# Fitting a helical minibinder to a DUF2958 protein

The surface covered by this binder was largely greasy: loops bearing phenylalanine, valine and leucine, a strand with a tryptophan, and an alanine-rich helix, with polar groups around the rim. It belonged to a DUF2958 domain-containing protein from Coriobacteriia. None of these binders was made or tested, and every structure and outcome was computed.

The target sequence: MPSGPMDEGSEEMQKLVTKAIEGKAPALYETDIEGRDPFEAVAVAHYFSVFNGWDWYMTEYDPASRMAYGFVNGLEGEFGYFSIAEFEQANKAAGFELIERDAYWRPRRLSDIDRIG

The starting binder, 93 residues long: NPRRSEDVRERNREFVERVYEAYREAKGGKELSFEDLDEMLKILDHVFTEYFFKIVEKVGKTGAKTKEEFLDKLTEEMLEEFKEILKELLKRR

Predicted complex (target, then binder):
């Protein structure tokens, strides 16, 4: 028999950008709407560091470059770019999900996130 | 917050406490002013912004056997980078 079903017990790292996220995420610059509060942008994904508790909220994503844009909640909160490829490389180097995708995340506006003002 | 465990918060608190003590020792062990605390936080932010992923790569090459061993090594390397930047800052005075 093919081994495909029997590989169910193999652990693999979670995908940081799923097909659902890719389908929902605006392209870079698409949430930059003149006259609109940038906190009205929808965070389609949420990531966090298990080392220091930093959060990244993705509001835009480019699959080709693997660059995201959104709100980065580090020592201070600010909008910025972050690389999904860099997160993946960090996890590979660590051998576990040092940066995790929040599996319980439901898309919502940045303004609706309690940790962001 | 179900996506952030108490272990993450505890590790972060302990790390920041070690940063604080390293900074205090470098300043002669005296009470820190607001200006001192602001400097400390700016250095720490710089370490996280510019060095974090580079240090993760470095620690990855050491062959840690467990998640805890990796995180412990990462903690030590991050603290050492903070100390090196602080040392260079103070050297310029």
């Amino acid at each position: 028999m093919p081994s495909g079903p029997m590989d169910e017990g193999s652990e693999e790292m979670q995908k940081l950008v799923t097909k659902a996220i890719e389908g929902k995420a605006p392209a870079l610059y698409e949430t930059d709407i003149e006259g609109r509060d940038p906190f009205e942008a929808v965070a389609v994904a949420h990531y966090f560091s298990v080392f220091n508790g930093w959060d990244w909220y993705m509001t835009e994503y480019d699959p080709a470059s693997r660059m995201a844009y959104g709100f980065v909640n580090g020592l201070e909160g600010e909008f910025g770019y972050f690389s999904i490829a860099e997160f993946e490389q960090a996890n590979k180097a660590a051998g576990f999900e040092l940066i995790e995708r929040d599996a319980y995340w439901r898309p919502r506006r940045l303004s609706d996130i309690d940790r962001i003002g | 917050n179900p996506r952030r465990s108490e272990d993450v918060r505890e590790r972060n608190r302990e790390f920041v406490e070690r940063v604080y003590e390293a900074y205090r020792e470098a300043k002669g062990g005296k009470e820190l002013s607001f200006e001192d605390l602001d400097e400390m936080l700016k250095i720490l932010d710089h370490v996280f912004t510019e060095y974090f992923f580079k240090i993760v790569e470095k620690v990855g090459k050491t062959g840690a056997k467990t998640k805890e061993e990796f995180l412990d090594k990462l903690t030590e390397e991050m603290l050492e980078e903070f100390k090196e930047i602080l040392k260079e800052l103070l050297k310029r005075r």

Three binder helices met the target. Each design added mutations to the template, meaning the best binder so far, and was compared with it. Mutated positions always belong to the binder.

## 1. Positions 3, 53 and 70

The mutations were arginine 3 to phenylalanine, phenylalanine 53 to serine and phenylalanine 70 to leucine. Arg3, in helix 1, had no steady contact. Phe53, in helix 2, lay against target Glu86, Phe87, Ala90 and Ile99, and Phe70, in helix 3, covered target Ala94 and Phe96.

This variant showed poorer predicted binding. Phe3 found no partner and Leu70 kept the old ones, while Ser53 only grazed Glu86 and Ala90. A small polar group probably left that patch poorly covered.

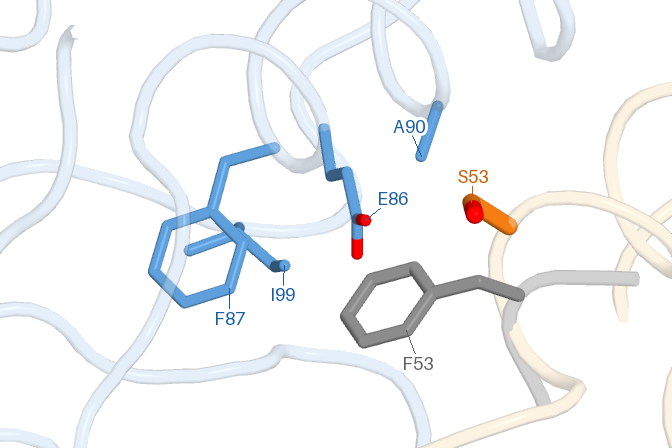
Phenylalanine 53 to serine beside target Glu86, Phe87, Ala90 and Ile99, with the old side chain gray, the new one orange and target residues blue. The close-ups each come from a single predicted structure, whose polar contacts are dashed; the text goes by what most predictions agree on, which may be fewer bonds.

## 2. Positions 45, 53 and 57

Helix 2 took aspartate 45 to glutamate, phenylalanine 53 to leucine and glutamate 57 to valine. Asp45 had rested on target Leu75, Phe53 on the patch around Ala90, and Glu57 had hydrogen-bonded to Gln89.

Against the target, this design was predicted to perform on par with the template. Leu53 met target Glu86, Gln89 and Ala90, and Val57 reached Ala93. That packing may have offset the lost hydrogen bond and the approach of Glu45 to the target's similarly charged Glu78.

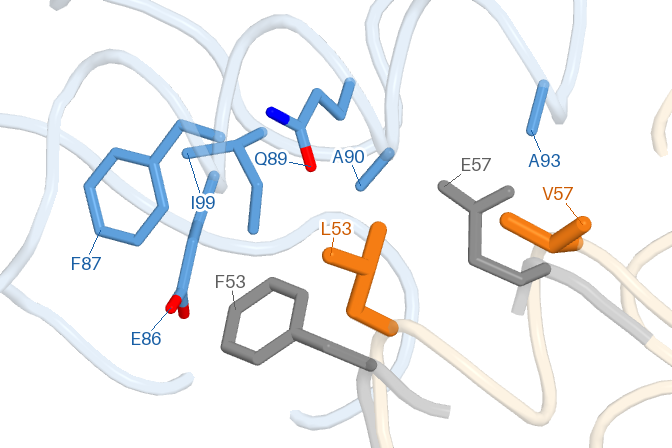
Phenylalanine 53 to leucine and glutamate 57 to valine near target Glu86, Gln89, Ala90 and Ala93.

## 3. Positions 57 and 67

Glutamate 57 to aspartate shortened the partner of target Gln89, and lysine 67 to leucine replaced a helix 3 residue lying on target Phe96.

Our model estimated that the pair diminished binding. Asp57, apparently too short for the hydrogen bond, just brushed target Ala93. Leu67 touched target Val50 and Phe96, but binder Leu71 came off Phe96.

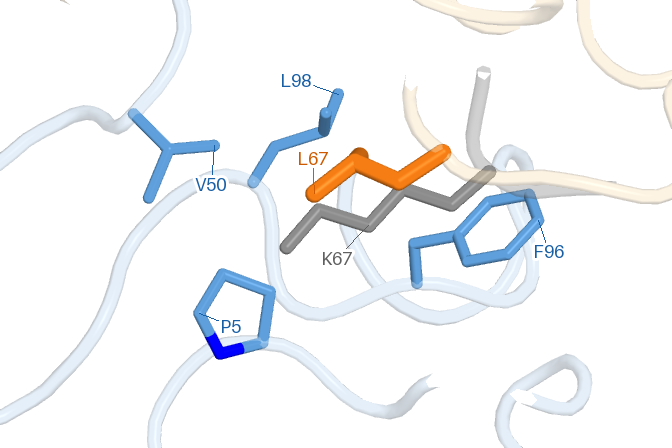
Lysine 67 to leucine among target Pro5, Val50, Phe96 and Leu98.

## 4. Positions 45, 67 and 70

This design combined aspartate 45 to leucine, lysine 67 to aspartate and phenylalanine 70 to leucine. Asp45 had touched target Leu75, and the other two shared target Phe96.

The variant showed far poorer predicted binding, and the model could not place it reliably. There were no trustworthy contacts to interpret, though shrinking two neighbors of Phe96 together may have uncovered its ring.

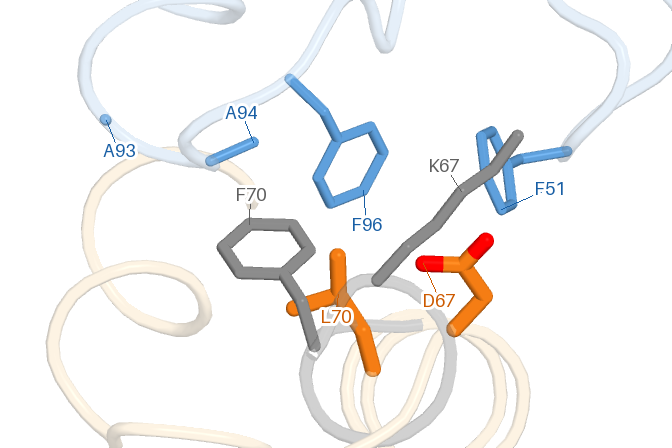
Phenylalanine 70 to leucine and lysine 67 to aspartate near target Phe51, Ala94 and Phe96.

## 5. Positions 4, 11 and 70

Next came arginine 4 to glutamate, arginine 11 to tyrosine and phenylalanine 70 to lysine. Arg4 had touched target Gly53 and formed a salt bridge with Asp55, though close to positive Arg115. Arg11 lay on target Phe51, and Phe70 on Ala94 and Phe96.

In the prediction, this design performed much worse than the template. Glu4 lost the bridge and merely skimmed Arg115, while Tyr11 stayed on Phe51. Lys70 kept its neighbors and hydrogen-bonded to the Ala94 backbone, but a charged chain was probably a poor substitute for a ring there.

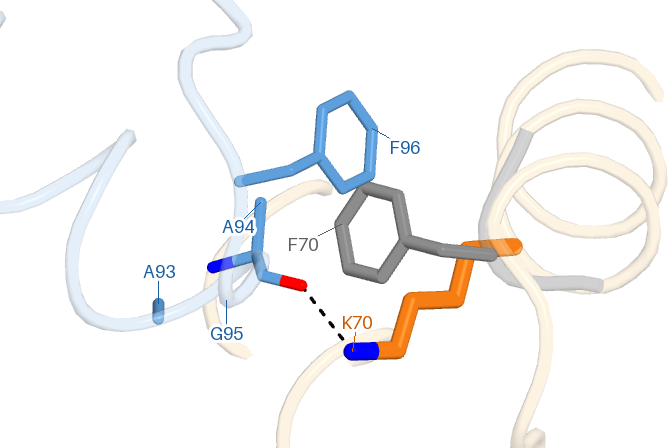
Phenylalanine 70 to lysine beside target Ala93, Ala94, Gly95 and Phe96.

## 6. Positions 3, 52 and 57

The mutations were arginine 3 to methionine, phenylalanine 52 to tyrosine and glutamate 57 to tyrosine. Arg3 had been free, Phe52 in helix 2 spanned target Phe51 and Leu98, and Glu57 bonded to Gln89.

The model estimated that these changes weakened binding. Met3 stayed free, and Tyr57 kept the Gln89 bond while adding target Ala90. Tyr52 hydrogen-bonded to target Ser49 but left Leu98, perhaps a bad trade in such a nonpolar spot.

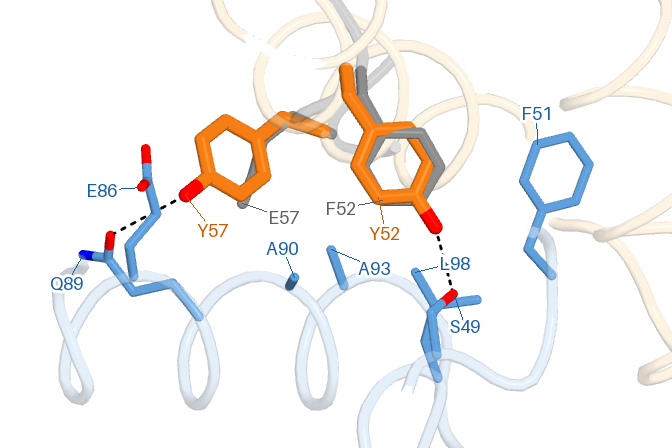
Glutamate 57 to tyrosine and phenylalanine 52 to tyrosine near target Ser49, Phe51, Gln89, Ala90 and Leu98.

## 7. Positions 70 and 75

Helix 3 received phenylalanine 70 to tyrosine and threonine 75 to serine. Phe70 had covered target Ala94 and Phe96, while Thr75 only skimmed Phe51.

The variant showed essentially unchanged predicted binding. Both new residues reproduced the old contacts, and keeping an aromatic ring probably made the swap at position 70 tolerable.

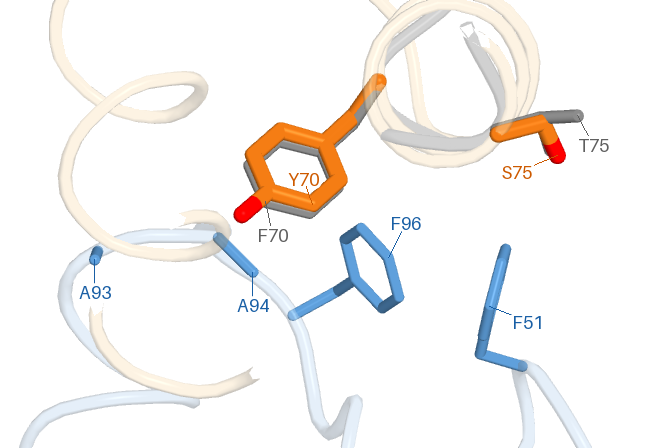
Phenylalanine 70 to tyrosine and threonine 75 to serine near target Phe51, Ala94 and Phe96.

## 8. Positions 8, 15 and 45

Valine 8 to isoleucine and phenylalanine 15 to methionine in helix 1 accompanied aspartate 45 to glutamine. Val8 had touched target Val50, Phe15 had no steady partner, and Asp45 rested on Leu75.

This design was predicted to outperform the template, and replaced it. Ile8 spread over target Val50, Asn52 and Gly53, and Met15 brushed Phe51. Gln45 lay against target Trp54 and Leu75, hydrogen-bonding to the latter's backbone. Binder Arg11 also gained bonds to the backbone of target Val50 and Phe51, and Asn12 to that of Asn52. Helix 1 seemed better seated, although no single mutation could be credited.

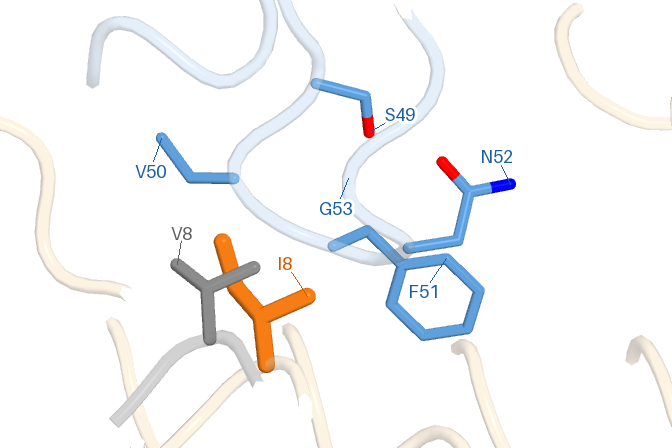
Valine 8 to isoleucine beside target Val50, Phe51, Asn52 and Gly53.

## 9. Positions 52, 71 and 75

The new template took phenylalanine 52 to serine, leucine 71 to valine and threonine 75 to tyrosine. All three had touched target Phe51, with Phe52 also reaching Leu98 and Leu71 reaching Phe96.

Our model estimated a large loss of binding. Ser52 had no lasting contact, Val71 kept only Phe51, and binder Arg11 and Phe48 no longer packed against that ring. Tyr75 hydrogen-bonded to the Phe51 backbone, which apparently could not repay the dismantled hydrophobic cluster.

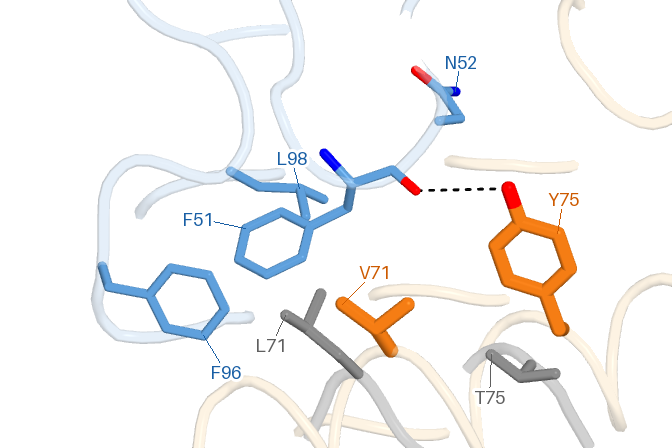
Leucine 71 to valine and threonine 75 to tyrosine around target Phe51, Asn52, Phe96 and Leu98.

## 10. Positions 48 and 70

Phenylalanine 48 to methionine was paired with phenylalanine 70 to tyrosine. Binder Phe48, in helix 2, had contacted target Phe51, Asn52 and Trp54, and Phe70 had covered Ala94 and Phe96.

This variant showed poorer predicted binding. Tyr70 held its contacts, but Met48 retained only Trp54, and binder Arg11 lost its backbone bonds. Since Tyr70 was tolerated in design 7, losing the ring at position 48 was the likelier cause.

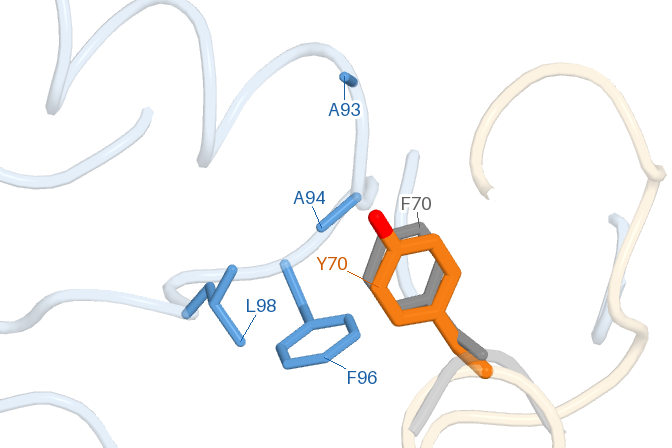
Phenylalanine 70 to tyrosine beside target Ala93, Ala94, Phe96 and Leu98.

## 11. Positions 3, 53 and 67

Here the mutations were arginine 3 to glutamate, phenylalanine 53 to histidine and lysine 67 to isoleucine. In this template Arg3 touched the target's Phe48, Phe53 covered the Ala90 patch, and Lys67 lay on Phe96.

The design fared worse than the template in the prediction, despite a new salt bridge from binder Arg4 to target Glu100. Glu3 lost contact and His53 kept only target Glu86, its polar ring perhaps ill suited to the patch. Ile67 stayed on Phe96, but binder Leu71 slipped off it.

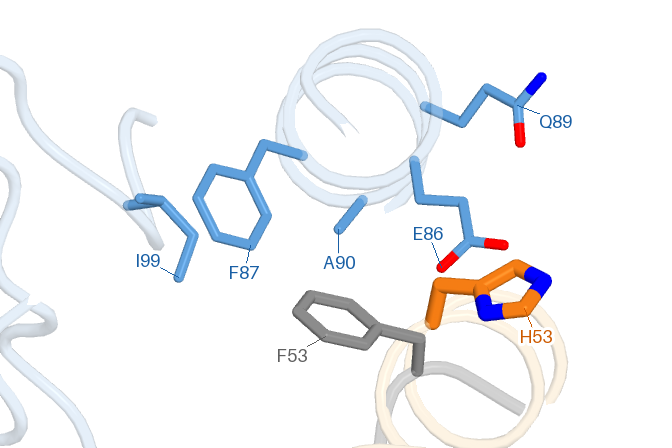
Phenylalanine 53 to histidine near target Glu86, Phe87, Ala90 and Ile99.

## 12. Positions 53 and 67

Phenylalanine 53 to proline and lysine 67 to glutamine again altered the residues over target Ala90 and Phe96, respectively.

The model estimated that they diminished binding. Gln67 remained on Phe96, while Pro53 touched only target Glu86. Proline lacks the backbone hydrogen that a helix uses for bonding, so it may also have strained helix 2.

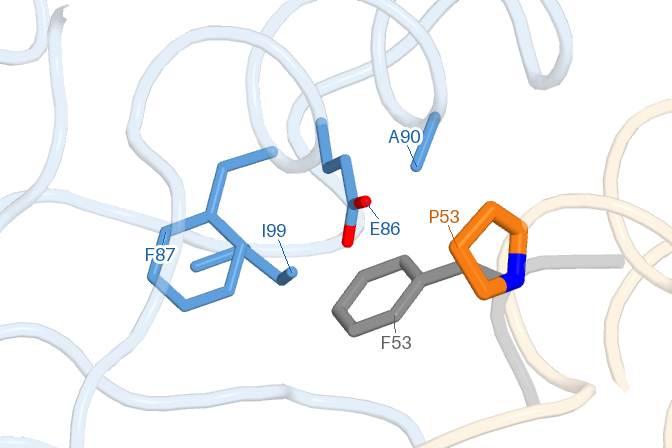
Phenylalanine 53 to proline beside target Glu86, Phe87, Ala90 and Ile99.

## 13. Positions 1, 8 and 74

This design carried asparagine 1 to alanine, isoleucine 8 to leucine and leucine 74 to arginine. Asn1 had been a free terminal residue, Ile8 covered target Val50, Asn52 and Gly53, and Leu74 in helix 3 leaned on Phe51.

The variant showed much poorer predicted binding, and the binder shifted on the target. Ala1 stayed free, Leu8 kept only Val50, and binder Arg11 lost its hold on the loop. Arg74 touched Phe51 and bonded to its backbone, but a long, charged group probably disrupted the nonpolar cluster.

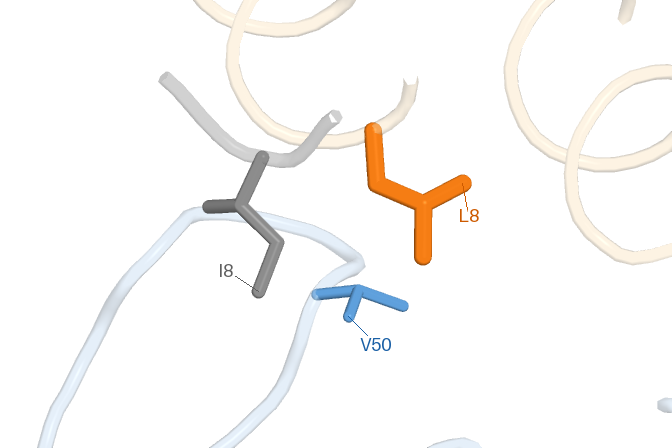
Isoleucine 8 to leucine beside target Val50, with the old binder laid onto the new pose.

## 14. Positions 3 and 53

The mutations were arginine 3 to lysine and phenylalanine 53 to valine. Arg3 had touched the target's Phe48, and Phe53 its Glu86, Phe87, Ala90 and Ile99.

Against the target, this design was predicted to perform better than the template, and took its place. Lys3 had no steady partner, and Val53 touched just Glu86 and Gln89. Elsewhere, binder Arg4 formed a salt bridge with target Glu100, Met15 settled on Phe51 and Glu57 reached Ala93, while Gln45 stopped packing on Leu75. A compact nonpolar residue may have let the helices settle, but the contacts did not clearly explain the gain.

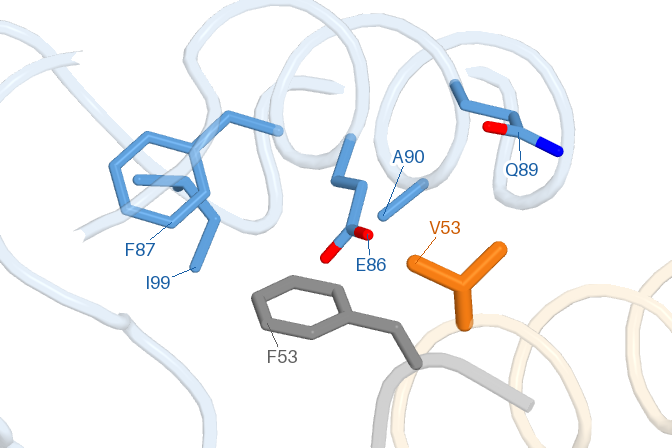
Phenylalanine 53 to valine near target Glu86, Phe87, Gln89, Ala90 and Ile99.

## 15. Positions 41, 42 and 44

Helix 2 took leucine 41 to lysine, lysine 42 to arginine and leucine 44 to phenylalanine. Leu41 had grazed target Leu75, Lys42 was free, and Leu44 rested on Leu75.

Our model estimated that these mutations reduced binding. Lys41 met target Leu75 and Glu76, Arg42 brushed Glu76, and Phe44 added Trp54. However, binder Asp38 approached the similarly charged Glu76, and binder Arg11 and Asn12 lost their backbone bonds. Added bulk may have pried helix 1 from its loop.

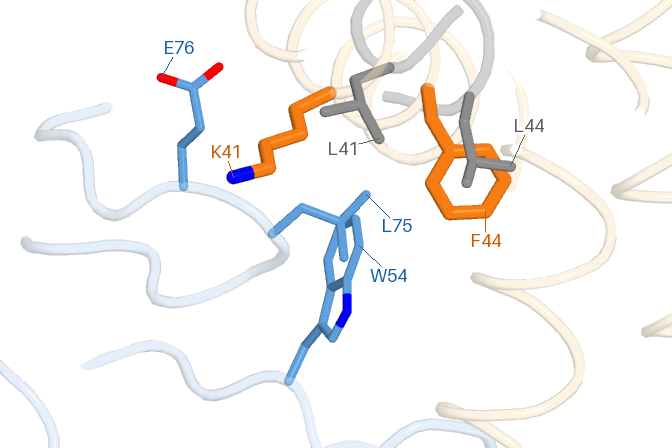
Leucine 44 to phenylalanine and leucine 41 to lysine beside target Trp54, Leu75 and Glu76.

## 16. Positions 44 and 75

Leucine 44 to phenylalanine came with threonine 75 to serine. Leu44 had touched the target's Leu75, while the binder's Thr75 skimmed target Phe51.

This variant showed far poorer predicted binding. Phe44 stayed on Leu75 and Ser75 met Phe51, but binder Asp38 again neared target Glu76, and the same helix 1 bonds vanished. Ser75 had been tolerated in design 7, which cast suspicion on the larger ring.

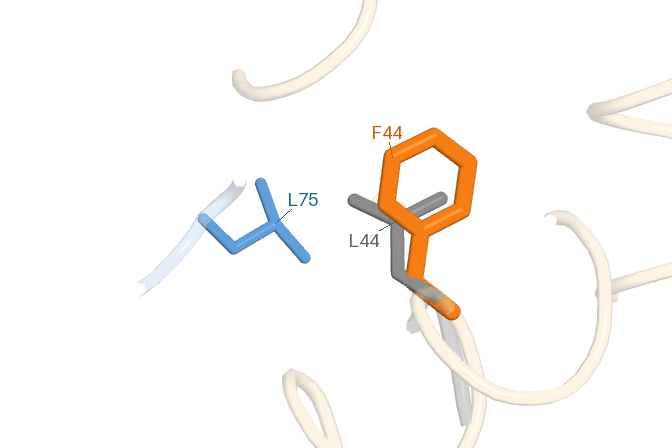
Leucine 44 to phenylalanine beside target Leu75.

## 17. Positions 42, 44 and 67

Lysine 42 to arginine and leucine 44 to phenylalanine joined lysine 67 to glutamate. Lys42 had been free, Leu44 lay on target Leu75, and Lys67 on Phe96.

The design was predicted to perform far worse than the template. Phe44 and Glu67 kept their partners, and Arg42 formed a salt bridge with target Glu76. Yet binder Asp38 once more approached Glu76, and Arg11 lost its bond to target Val50. Phe44 remained a suspect, and a negative charge at position 67 may have hurt on this acidic target.

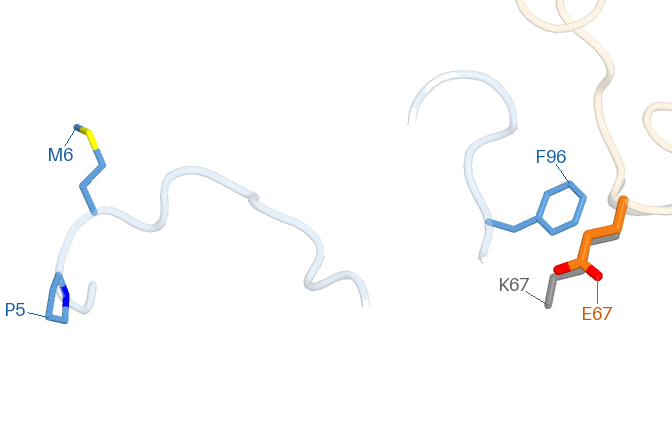
Lysine 67 to glutamate near target Pro5, Met6 and Phe96.

## 18. Positions 4, 12 and 65

The mutations were arginine 4 to alanine, asparagine 12 to phenylalanine and lysine 65 to histidine. Arg4 had paired with target Glu100, Asn12 bonded to the Asn52 backbone, and Lys65, in a loop, grazed Pro5 and Met6.

The model estimated that the set diminished binding. Ala4 and His65 made no steady contacts. Phe12 lay on target Asn52 and Leu75 without the hydrogen bond, and binder Arg11 lost its bonds too. Extra packing seemed not to replace those polar anchors.

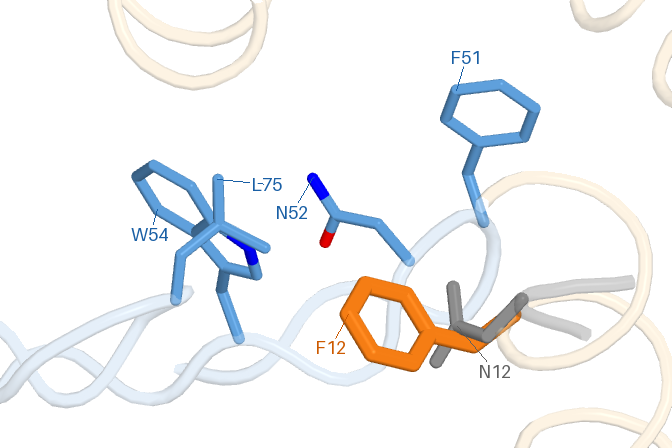
Asparagine 12 to phenylalanine among target Phe51, Asn52, Trp54 and Leu75.

## 19. Positions 8, 12 and 66

This design combined isoleucine 8 to valine, asparagine 12 to threonine and threonine 66 to serine. Ile8 had touched target Val50 and Asn52, Asn12 bonded to Asn52, and Thr66, in a loop, brushed Pro5.

The variant showed about the same predicted binding, so the template stayed. Val8 kept only Val50, Ser66 lost contact, and binder Arg11 lost its bond to target Phe51. Thr12 preserved the Asn52 backbone bond and binder Met15 reached Asn52, perhaps compensating.

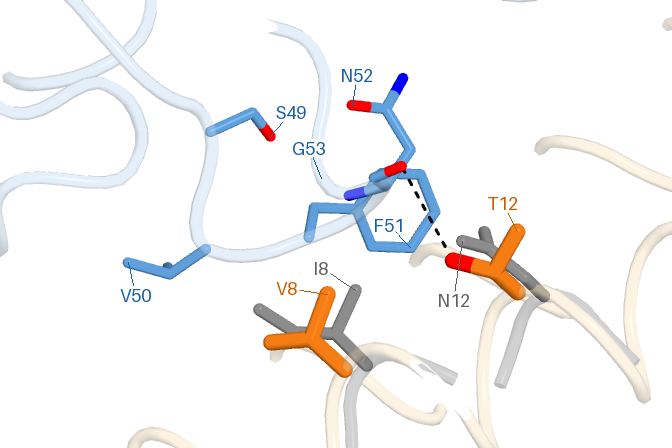
Isoleucine 8 to valine and asparagine 12 to threonine beside target Val50, Phe51, Asn52 and Gly53.

## The resulting binder

Design 14 was the best overall, with a confidently modelled interface and better predicted binding than the start. It carried Ile8, Met15 and Gln45 from design 8, plus Lys3 and Val53.

Its sequence: NPKRSEDIRERNREMVERVYEAYREAKGGKELSFEDLDEMLKILQHVFTEYFVKIVEKVGKTGAKTKEEFLDKLTEEMLEEFKEILKELLKRR

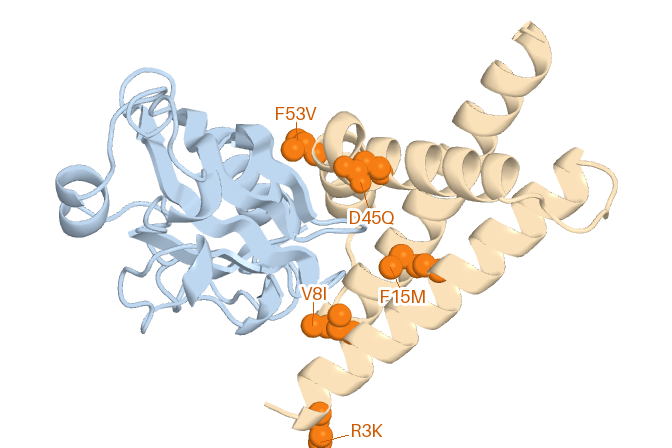
The whole final complex, with the target pale blue, the binder pale orange and side chains that differ from the start as orange spheres.

## What this target wanted

Because mutations came in groups, these preferences were inferences. The predictions favored a hydrophobic cradle for target Phe51, built from binder Met15, Phe48, Phe52, Leu71 and Leu74. Beside it, they favored phenylalanine or tyrosine at position 70 and lysine at 67 over target Phe96. Designs that shrank the cradle or put a charge in it scored poorly.

In helix 1, the predictions favored isoleucine or valine at position 8, with Arg11 and a small polar residue at 12 bonding to the target backbone from Val50 to Asn52, and Arg4 near target Glu100. In helix 2, they favored leucine at 44, neutral glutamine at 45 near target Trp54 and Glu78, and valine at 53, where leucine and phenylalanine were also tolerated.

They disfavored phenylalanine at 44, serine, histidine or proline at 53, and especially acidic residues at 67. New contacts at the rim rarely helped predicted binding when they came at the cost of the cradle or the backbone bonds of helix 1.